Substitutions in a nanobody against a DUF4412 protein

The target is a DUF4412 domain-containing protein from Pseudomonadota, possibly a single domain of it: MFKQLATMAILFFAQAAYAEWIFVNKVDEFTDKQVRYAAYSDAEHRVQLSYEGKAVWVFISRKKIGTIEPNGLIEIRVDKNKPRVIDPVKSKQLEKLLGQSTFQWEPATVGFLLWHGAEEEGCGYIGELLQGQELKVRYQISSLERDTFSASLVGAKQIIVNGLGLTKCGQ

The starting binder is a nanobody, numbered sequentially rather than by an antibody scheme: QVQLQESGGGLVQAGGSLRLSCVASGRISSDADRVWFRQAPGKERKFVAAILEFFPMYAESVKGRFTISRDNAKNTVHLQMNSLKPEDTAVYYCHSLGDEDLDQYWGKGTQVTVSS

Modelled complex:
């Protein structure tokens, strides 16, 4: 009786493991550079955070069939906080003015900059992520169609801190 | 008519402070990104500071001395300039993109002169 309940609980947790945060901390064997990131993944989407060269990037990947609209708006929101809107067309124009990449697009992945600077100068949007319980994401797959998903932030704080190698933000 | 209007420039001794303002009207929302540039005589226009969707950004030459902030109730972005140096002497321009048209908008500039 009890062993079968434990077996069912293990199988149930195995299904839940597809929707979780993890972190990676390793040295790339070819470049000798530290590779650190935190990522959420479920069956349909991935959210990856990385901190390299004083830049915090987020990458949102679609695992489903179809592509992300190249010029479609991307929206993110932590809990009931102010939604943030990324317009790829505006981002590309700003990139020319600033000399700093702020947005990347591939058919299945968009990336954008959440912070640029040392932690002593501030944390940017990372502070909001570290204090939140839910990250909502909406993006376009065509001019008329959008997809939306949520990534739980419950229990993710330490994983994100470790994955980004933060020493001040989140402390 | 969409306009950006800079103010707050002037003559100041080295080590002094000035506070620039950029007031937006028309198609430029209070939330729009704002970028400060400066142009010294005979030089190219150079990036100084920006206040973007997620974070402020600064040129290395002004980090720790300049602070950008916004007052959305007044459609105004401020550039607080401390510890000014003669090298900061320039015309300072405010820039933004329009909300709907994505055209570039520039103010007429405000002169900052820092004497030795």
């Amino acid at each position: 009786m009890f062993k079968q309940l434990a077996t069912m609980a293990i199988l149930f947790f195995a299904q839940a493991a597809y929707a979780e945060w993890i972190f990676v901390n390793k040295v790339d064997e070819f470049t000798d550079k530290q590779v650190r990131y935190a990522a959420y993944s479920d069956a349909e989407h991935r959210v990856q955070l990385s901190y390299e060269g004083k830049a915090v990037w987020v990458f949102i990947s679609r695992k489903k069939i179809g592509t992300i609209e190249p010029n479609g708006l991307i929206e993110i929101r932590v809990d009931k906080n102010k939604p943030r809107v990324i317009d790829p067309v505006k981002s590309k124009q700003l990139e020319k003015l600033l000399g700093q990449s702020t947005f990347q697009w591939e058919p299945a992945t968009v990336g954008f900059l959440l912070w640029h600077g040392a932690e002593e100068e501030g944390c940017g949007y990372i502070g909001e992520l570290l204090q939140g319980q839910e990250l909502k994401v909406r993006y376009q797959i065509s001019s008329l169609e959008r997809d939306t998903f949520s990534a739980s932030l419950v229990g993710a704080k330490q994983i994100i801190v470790n994955g980004l190698g933060l020493t001040k933000c989140g402390q | 008519q969409v306009q950006l209007q800079e103010s707050g420039g002037g003559l100041v001794q080295a080590g002094g402070s000035l506070r620039l303002s950029c007031v937006a009207s028309g198609r430029i929302s209070s939330d729009a990104d704002r970028v400060w540039f400066r142009q010294a005589p005979g030089k190219e226009r150079k990036f100084v500071a920006a206040i973007l969707e997620f974070f402020p950004m600064y040129a290395e030459s002004v980090k720790g001395r300049f602070t950008i902030s916004r007052d959305n109730a007044k459609n105004t972005v401020h550039l607080q300039m401390n510890s000014l140096k003669p090298e900061d002497t320039a015309v300072y321009y405010c820039h933004s993109l329009g909300d709907e048209d994505l055209d570039q908008y520039w103010g007429k500039g405000t002169q900052v002169t820092v004497s030795s």

All structures and binding outcomes here come from prediction, and none has been measured.

What does D33W do in the binder's CDR1? The variant ranks far lower than the starting design, which remains the template. Asp33 lies against the target's Leu94, whereas with tryptophan no reliable complex is predicted. The large ring may simply not fit.

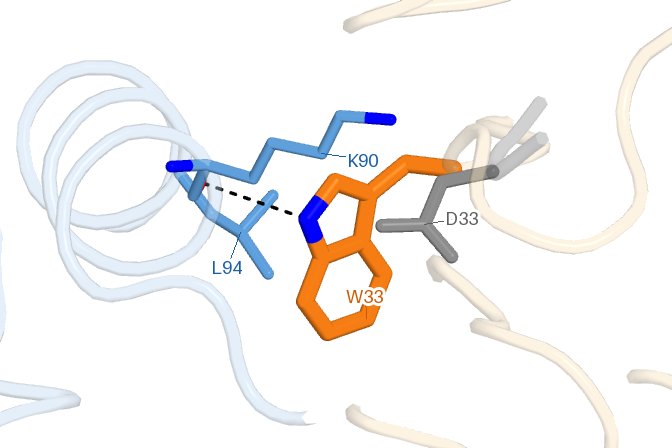
D33W near target Lys90 and Leu94, with the old side chain gray, the new one orange and target residues blue. Here and below, any dashes link polar atoms that lie close in one sampled model; the description keeps to bonds found in a majority of the models.

How do L102Y and Q104E fare together in CDR3? They score above the template, and this variant replaces it. Leu102 touches the target's Val89 and Lys90. Tyr102 keeps both, lies against Asp87 and hydrogen-bonds to it, and adds a backbone hydrogen bond to Gln93. Residue 104 only grazes target Leu97 either way, so tyrosine is the likelier contributor, though it is not isolated here.

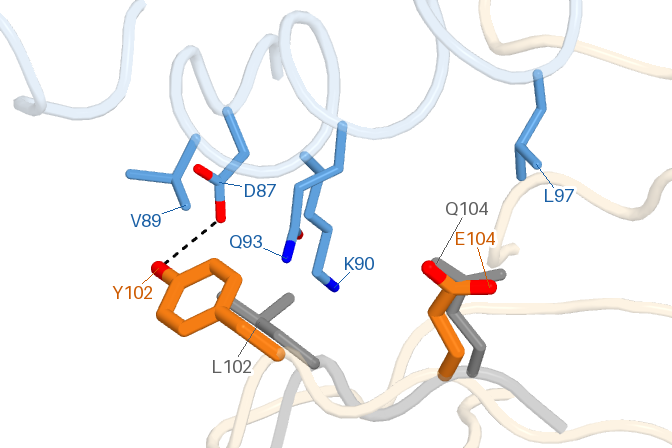
L102Y and Q104E with target Asp87, Val89, Lys90, Gln93 and Leu97.

What follows from E53I and F54Q in CDR2? The predicted effect is strongly negative, and the template stands. Ile53 retains the contacts with target Arg84 but cannot reproduce glutamate's hydrogen bond to the Val85 backbone. Phe54 sits among the target's Ile76, Arg84, Ile86, Phe112, Leu114 and Tyr125, while Gln54 merely brushes Arg84. Vacating this largely hydrophobic pocket probably costs much, although either substitution could contribute.

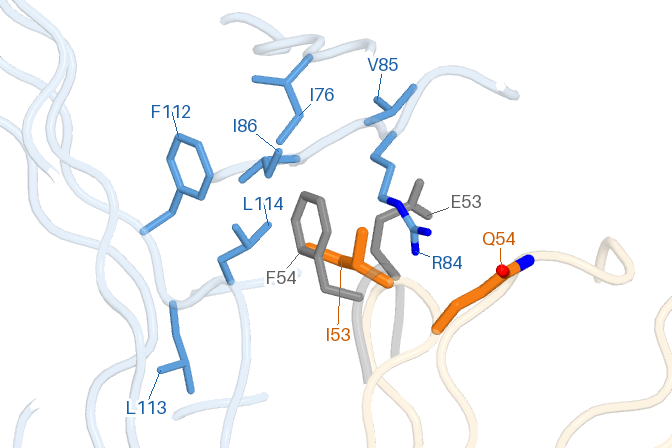
E53I and F54Q with target Ile76, Arg84, Val85, Ile86 and Phe112.

What about G98L with Y102R in CDR3? This pair is inferior by the score and is set aside. Arg102 forms a salt bridge with target Asp87 and still touches Val89, but gives up tyrosine's contacts with Lys90 and Gln93. Leu98 finds no lasting partner, where glycine skims Lys90. A new charge pair apparently does not cover the combined losses.

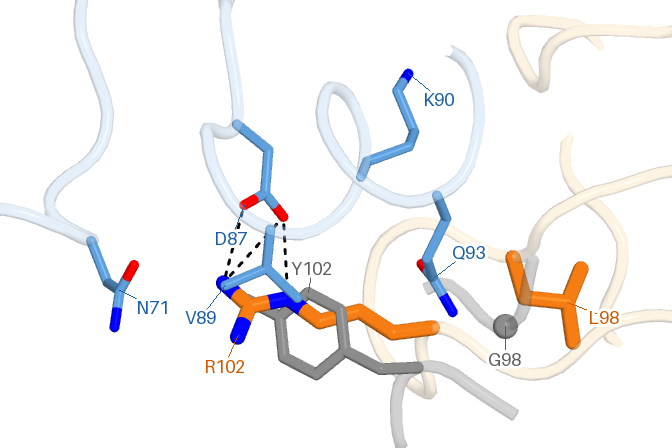
G98L and Y102R with target Asp87, Val89, Lys90 and Gln93.

How does F54L affect CDR2? It ranks higher and becomes the template. Leu54 keeps all of phenylalanine's pocket partners except target Leu114, and gains a hydrogen bond between its backbone and that of Tyr125. The smaller hydrophobic side chain may let the loop settle closer. Elsewhere, binder Glu60 gains a salt bridge with target Lys54.

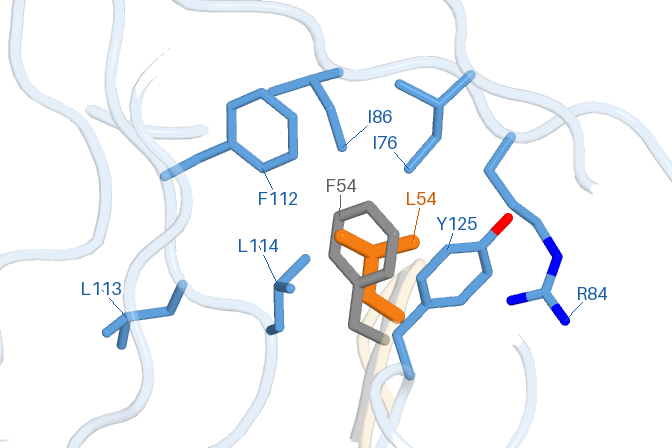
F54L among target Ile76, Arg84, Ile86, Phe112, Leu114 and Tyr125.

Where do F55P and M57L, both in CDR2, leave the design? It scores far below the template, so neither is kept. Phe55 covers the target strand from Leu113 to His116, and proline no longer reaches His116. Leu57 touches His116 as methionine does, but trades Gln100 for Leu113. This pair alone cannot show which substitution is responsible.

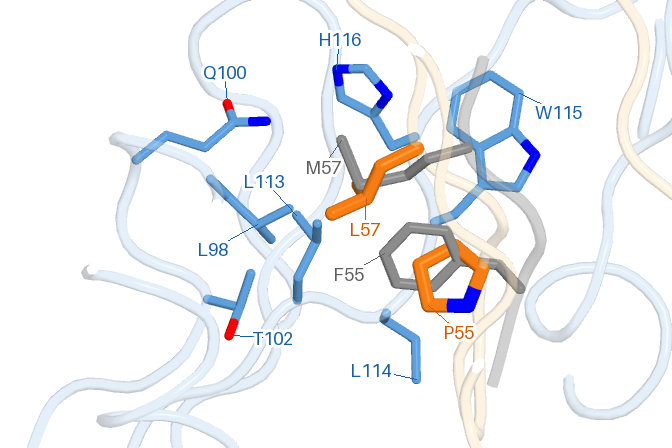
F55P and M57L with target Gln100 and Leu113 through His116.

What happens with L54Y and F55W in the same loop? The variant is far inferior by the score and is discarded. The template's contacts with the pocket and the neighboring strand give way to a complex that cannot be modelled with confidence. Enlarging two adjacent interface residues plausibly crowds the site.

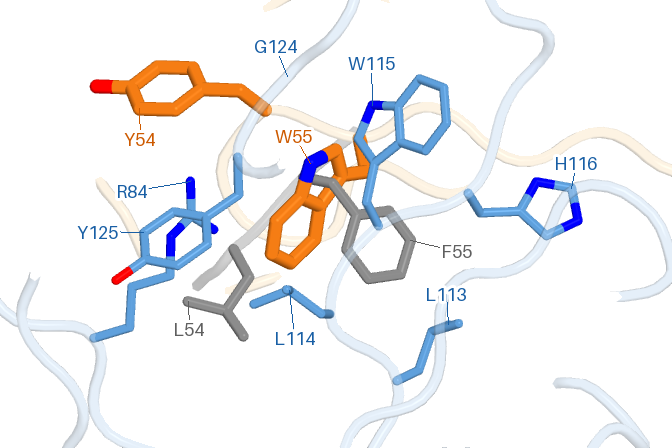
L54Y and F55W with target Arg84, Leu113 through His116, and Tyr125.

What does F55P do by itself? It ranks far lower, leaving the template unchanged. Pro55 again holds target Leu113, Leu114 and Trp115 but misses His116. Proline has less reach than phenylalanine and constrains the backbone, either of which could matter. This substitution is enough to account for the decline seen with F55P and M57L together.

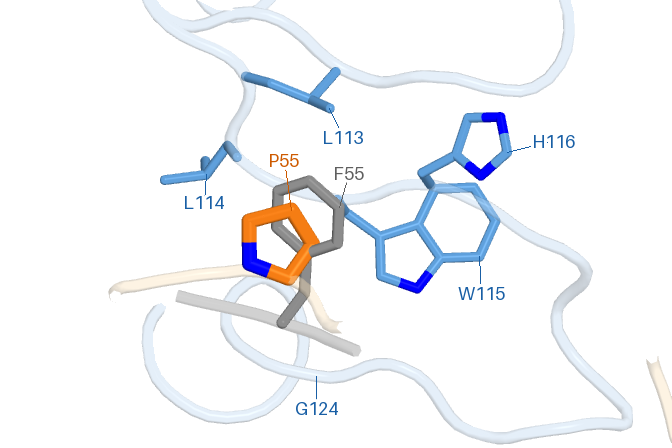
F55P with target Leu113, Leu114, Trp115 and His116.

And M57L by itself? It scores about level with the template and is not adopted. Leu57 preserves methionine's contacts with target Gln100 and His116 and adds Leu98, while binder Glu60 loses its salt bridge. The position seems to accept either hydrophobic side chain.

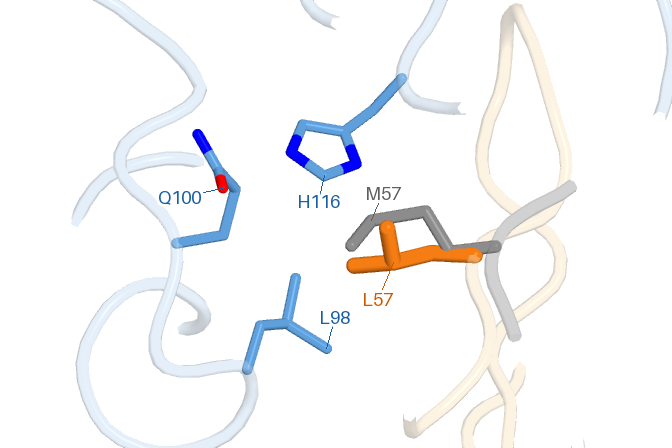
M57L with target Leu98, Gln100 and His116.

What comes of L54N in CDR2 with D99V in CDR3? The predicted effect is strongly negative, and both are dropped. Asn54 makes no sustained contact with the target, and binder Glu53 loses its backbone hydrogen bond to Arg84. Val99 cannot form aspartate's salt bridge with target Lys90. Credit cannot be divided, but asparagine, like glutamine, looks too polar for the pocket.

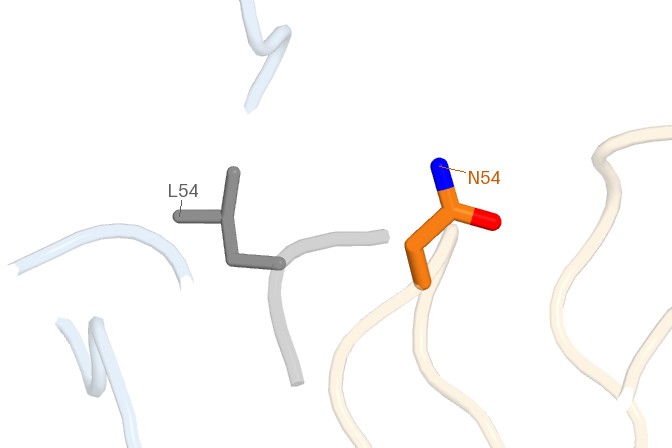
L54N with the old binder laid onto the new pose, and no target residue close enough to draw.

How do P56I in CDR2 and L97I in CDR3 compare with the template? The variant is superior by the score and takes its place. Binder Ile97 keeps leucine's contacts with target Lys90 and Gln93 and adds hydrophobic Leu94. Ile56 only skims Trp115 and His116, whereas proline rests on Trp115. Closer packing on the helix or a freer CDR2 backbone could explain the gain, and the two are not separated.

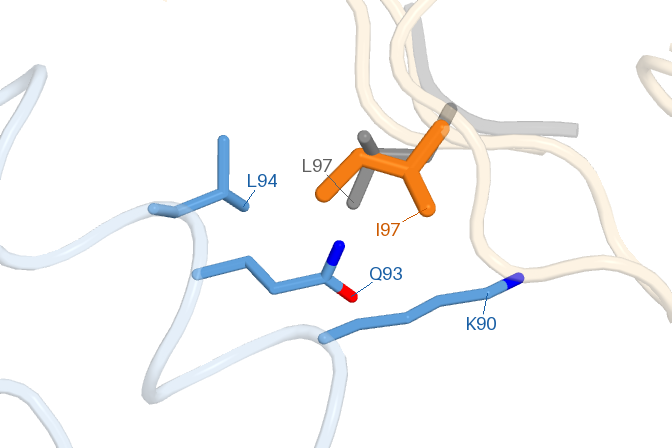
L97I with target Lys90, Gln93 and Leu94.

What is the effect of Y102F in CDR3? It ranks lower, so tyrosine stays. Phe102 keeps the packing on target Asp87, Val89 and Lys90 and the backbone bond to Gln93. Only the hydrogen bond to Asp87 disappears, which suggests that the tyrosine hydroxyl itself contributes.

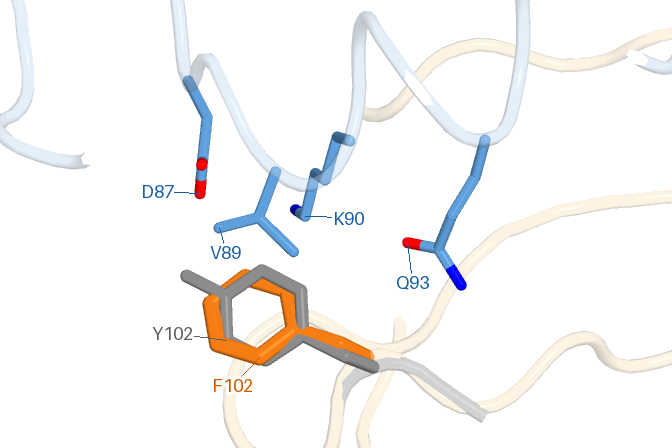
Y102F with target Asp87, Val89, Lys90 and Gln93.

What if D99Q accompanies Y102F? This pair also scores below the template and is not retained. Besides the missing hydrogen bond to target Asp87, neutral Gln99 reduces the salt bridge with Lys90 to a glancing touch. Since Y102F alone already ranks lower, the worth of that salt bridge remains uncertain.

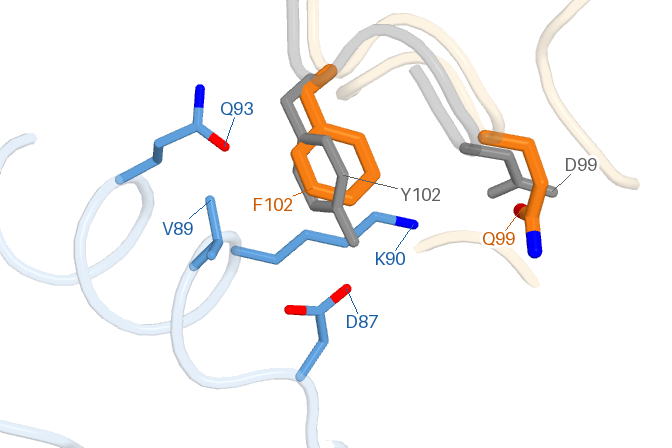
D99Q and Y102F with target Asp87, Val89, Lys90 and Gln93.

How does the binder respond to L52Q in CDR2 and G98I in CDR3? The variant ranks far lower, and the template holds. Leu52 grazes target Leu94 and Leu98, and glutamine grazes only Leu94. Ile98 loses glycine's faint contact with Lys90. Such small changes hardly explain the drop. Altered loop shape might, since binder Phe55 also slips off target His116.

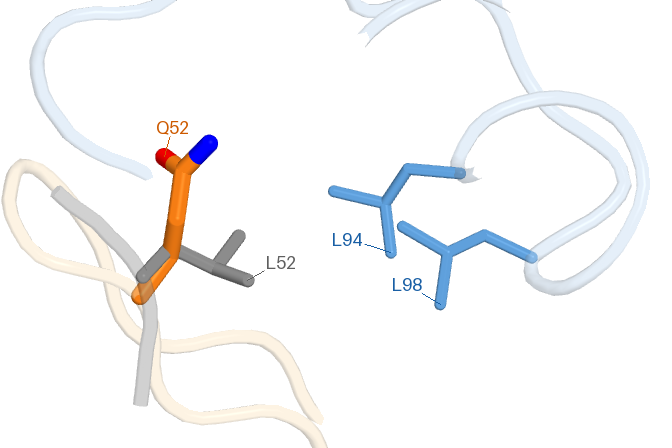
L52Q with target Leu94 and Leu98.

What do L54F and F55D bring to CDR2? Their predicted effect is negative, and neither is carried forward. Phe54 regains target Leu114 but forfeits the backbone bond with Tyr125. Asp55 stays on Trp115 and hydrogen-bonds to His116 and its backbone, but leaves Leu113 and Leu114. Phe54 already scores below leucine in a direct comparison, so aspartate's own effect is unclear.

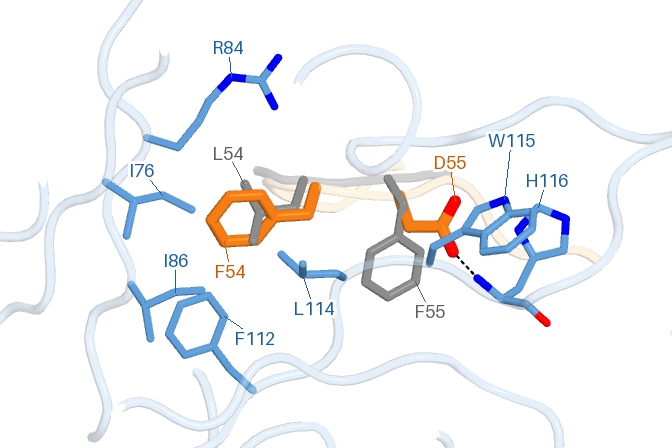
L54F and F55D with target Ile76, Arg84, Ile86, Phe112, Leu114, Trp115 and His116.

Where does D99E in CDR3 land? It ranks about even, and the template keeps aspartate. Both acids form the salt bridge with target Lys90, whose flexible side chain can presumably accommodate the extra length.

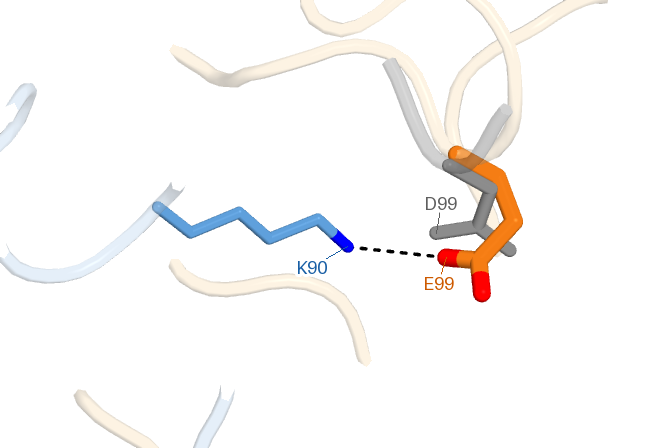
D99E with target Lys90.

What results from M57H in CDR2 with Y102E in CDR3? The pair scores far below the template and is left behind. Glu102 puts a negative charge beside target Asp87 and, of tyrosine's other partners, retains only Val89. His57 exchanges Gln100 for Leu98 and His116. Repulsion and lost packing at position 102 are likely causes, though histidine may share the cost.

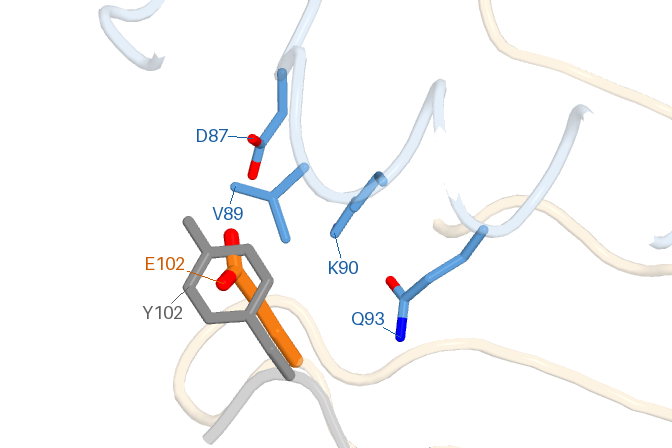
Y102E with target Asp87, Val89, Lys90 and Gln93.

How do D101N and Y102G perform in CDR3? The variant is inferior by the score, so the template is retained. Residue 101 has no lasting target contact in either form. Gly102 keeps only the backbone bond to target Gln93, so the lost contacts with Asp87, Val89 and Lys90 probably explain the decline.

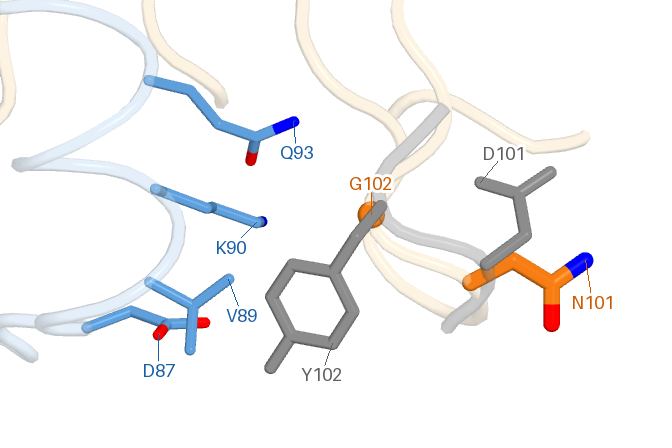
D101N and Y102G with target Asp87, Val89, Lys90 and Gln93.

The best design overall carries F54L, P56I, L97I, Y102 from L102Y, and Q104E. It ranks far higher than the start and has a confidently predicted interface: QVQLQESGGGLVQAGGSLRLSCVASGRISSDADRVWFRQAPGKERKFVAAILELFIMYAESVKGRFTISRDNAKNTVHLQMNSLKPEDTAVYYCHSIGDEDYDEYWGKGTQVTVSS

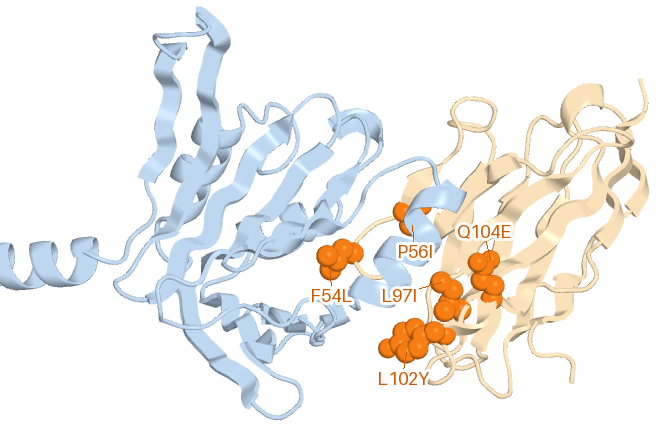
The final complex, with the target pale blue, the binder pale orange and side chains that differ from the start as orange spheres.

Against this target, the predictions favor a CDR2 anchored on the strands. Binder position 54 does best with a medium-sized hydrophobe, leucine, in the pocket of Ile76, Arg84, Ile86, Phe112 and Tyr125. Beside it, phenylalanine at 55 spans target Leu113 to His116, and glutamate at 53 hydrogen-bonds to Arg84 and Val85. Position 57 accepts methionine or leucine.

In CDR3, they favor tyrosine at 102, with its ring on target Val89 and Lys90 and its hydroxyl at Asp87. Isoleucine at 97, favored together with isoleucine at 56, fits the helix near target Leu94, and either acid at 99 pairs with Lys90. The binder's framework Phe37 and Phe47 cover target Leu97 and Leu98.

The predictions argue against tryptophan at binder position 33, proline at 55 and losing the hydroxyl at 102. With less certainty, because these appear only in pairs, they also disfavor polar amides at 54, enlarging 54 and 55 together, a charge at 102 and bulky replacements for Gly98.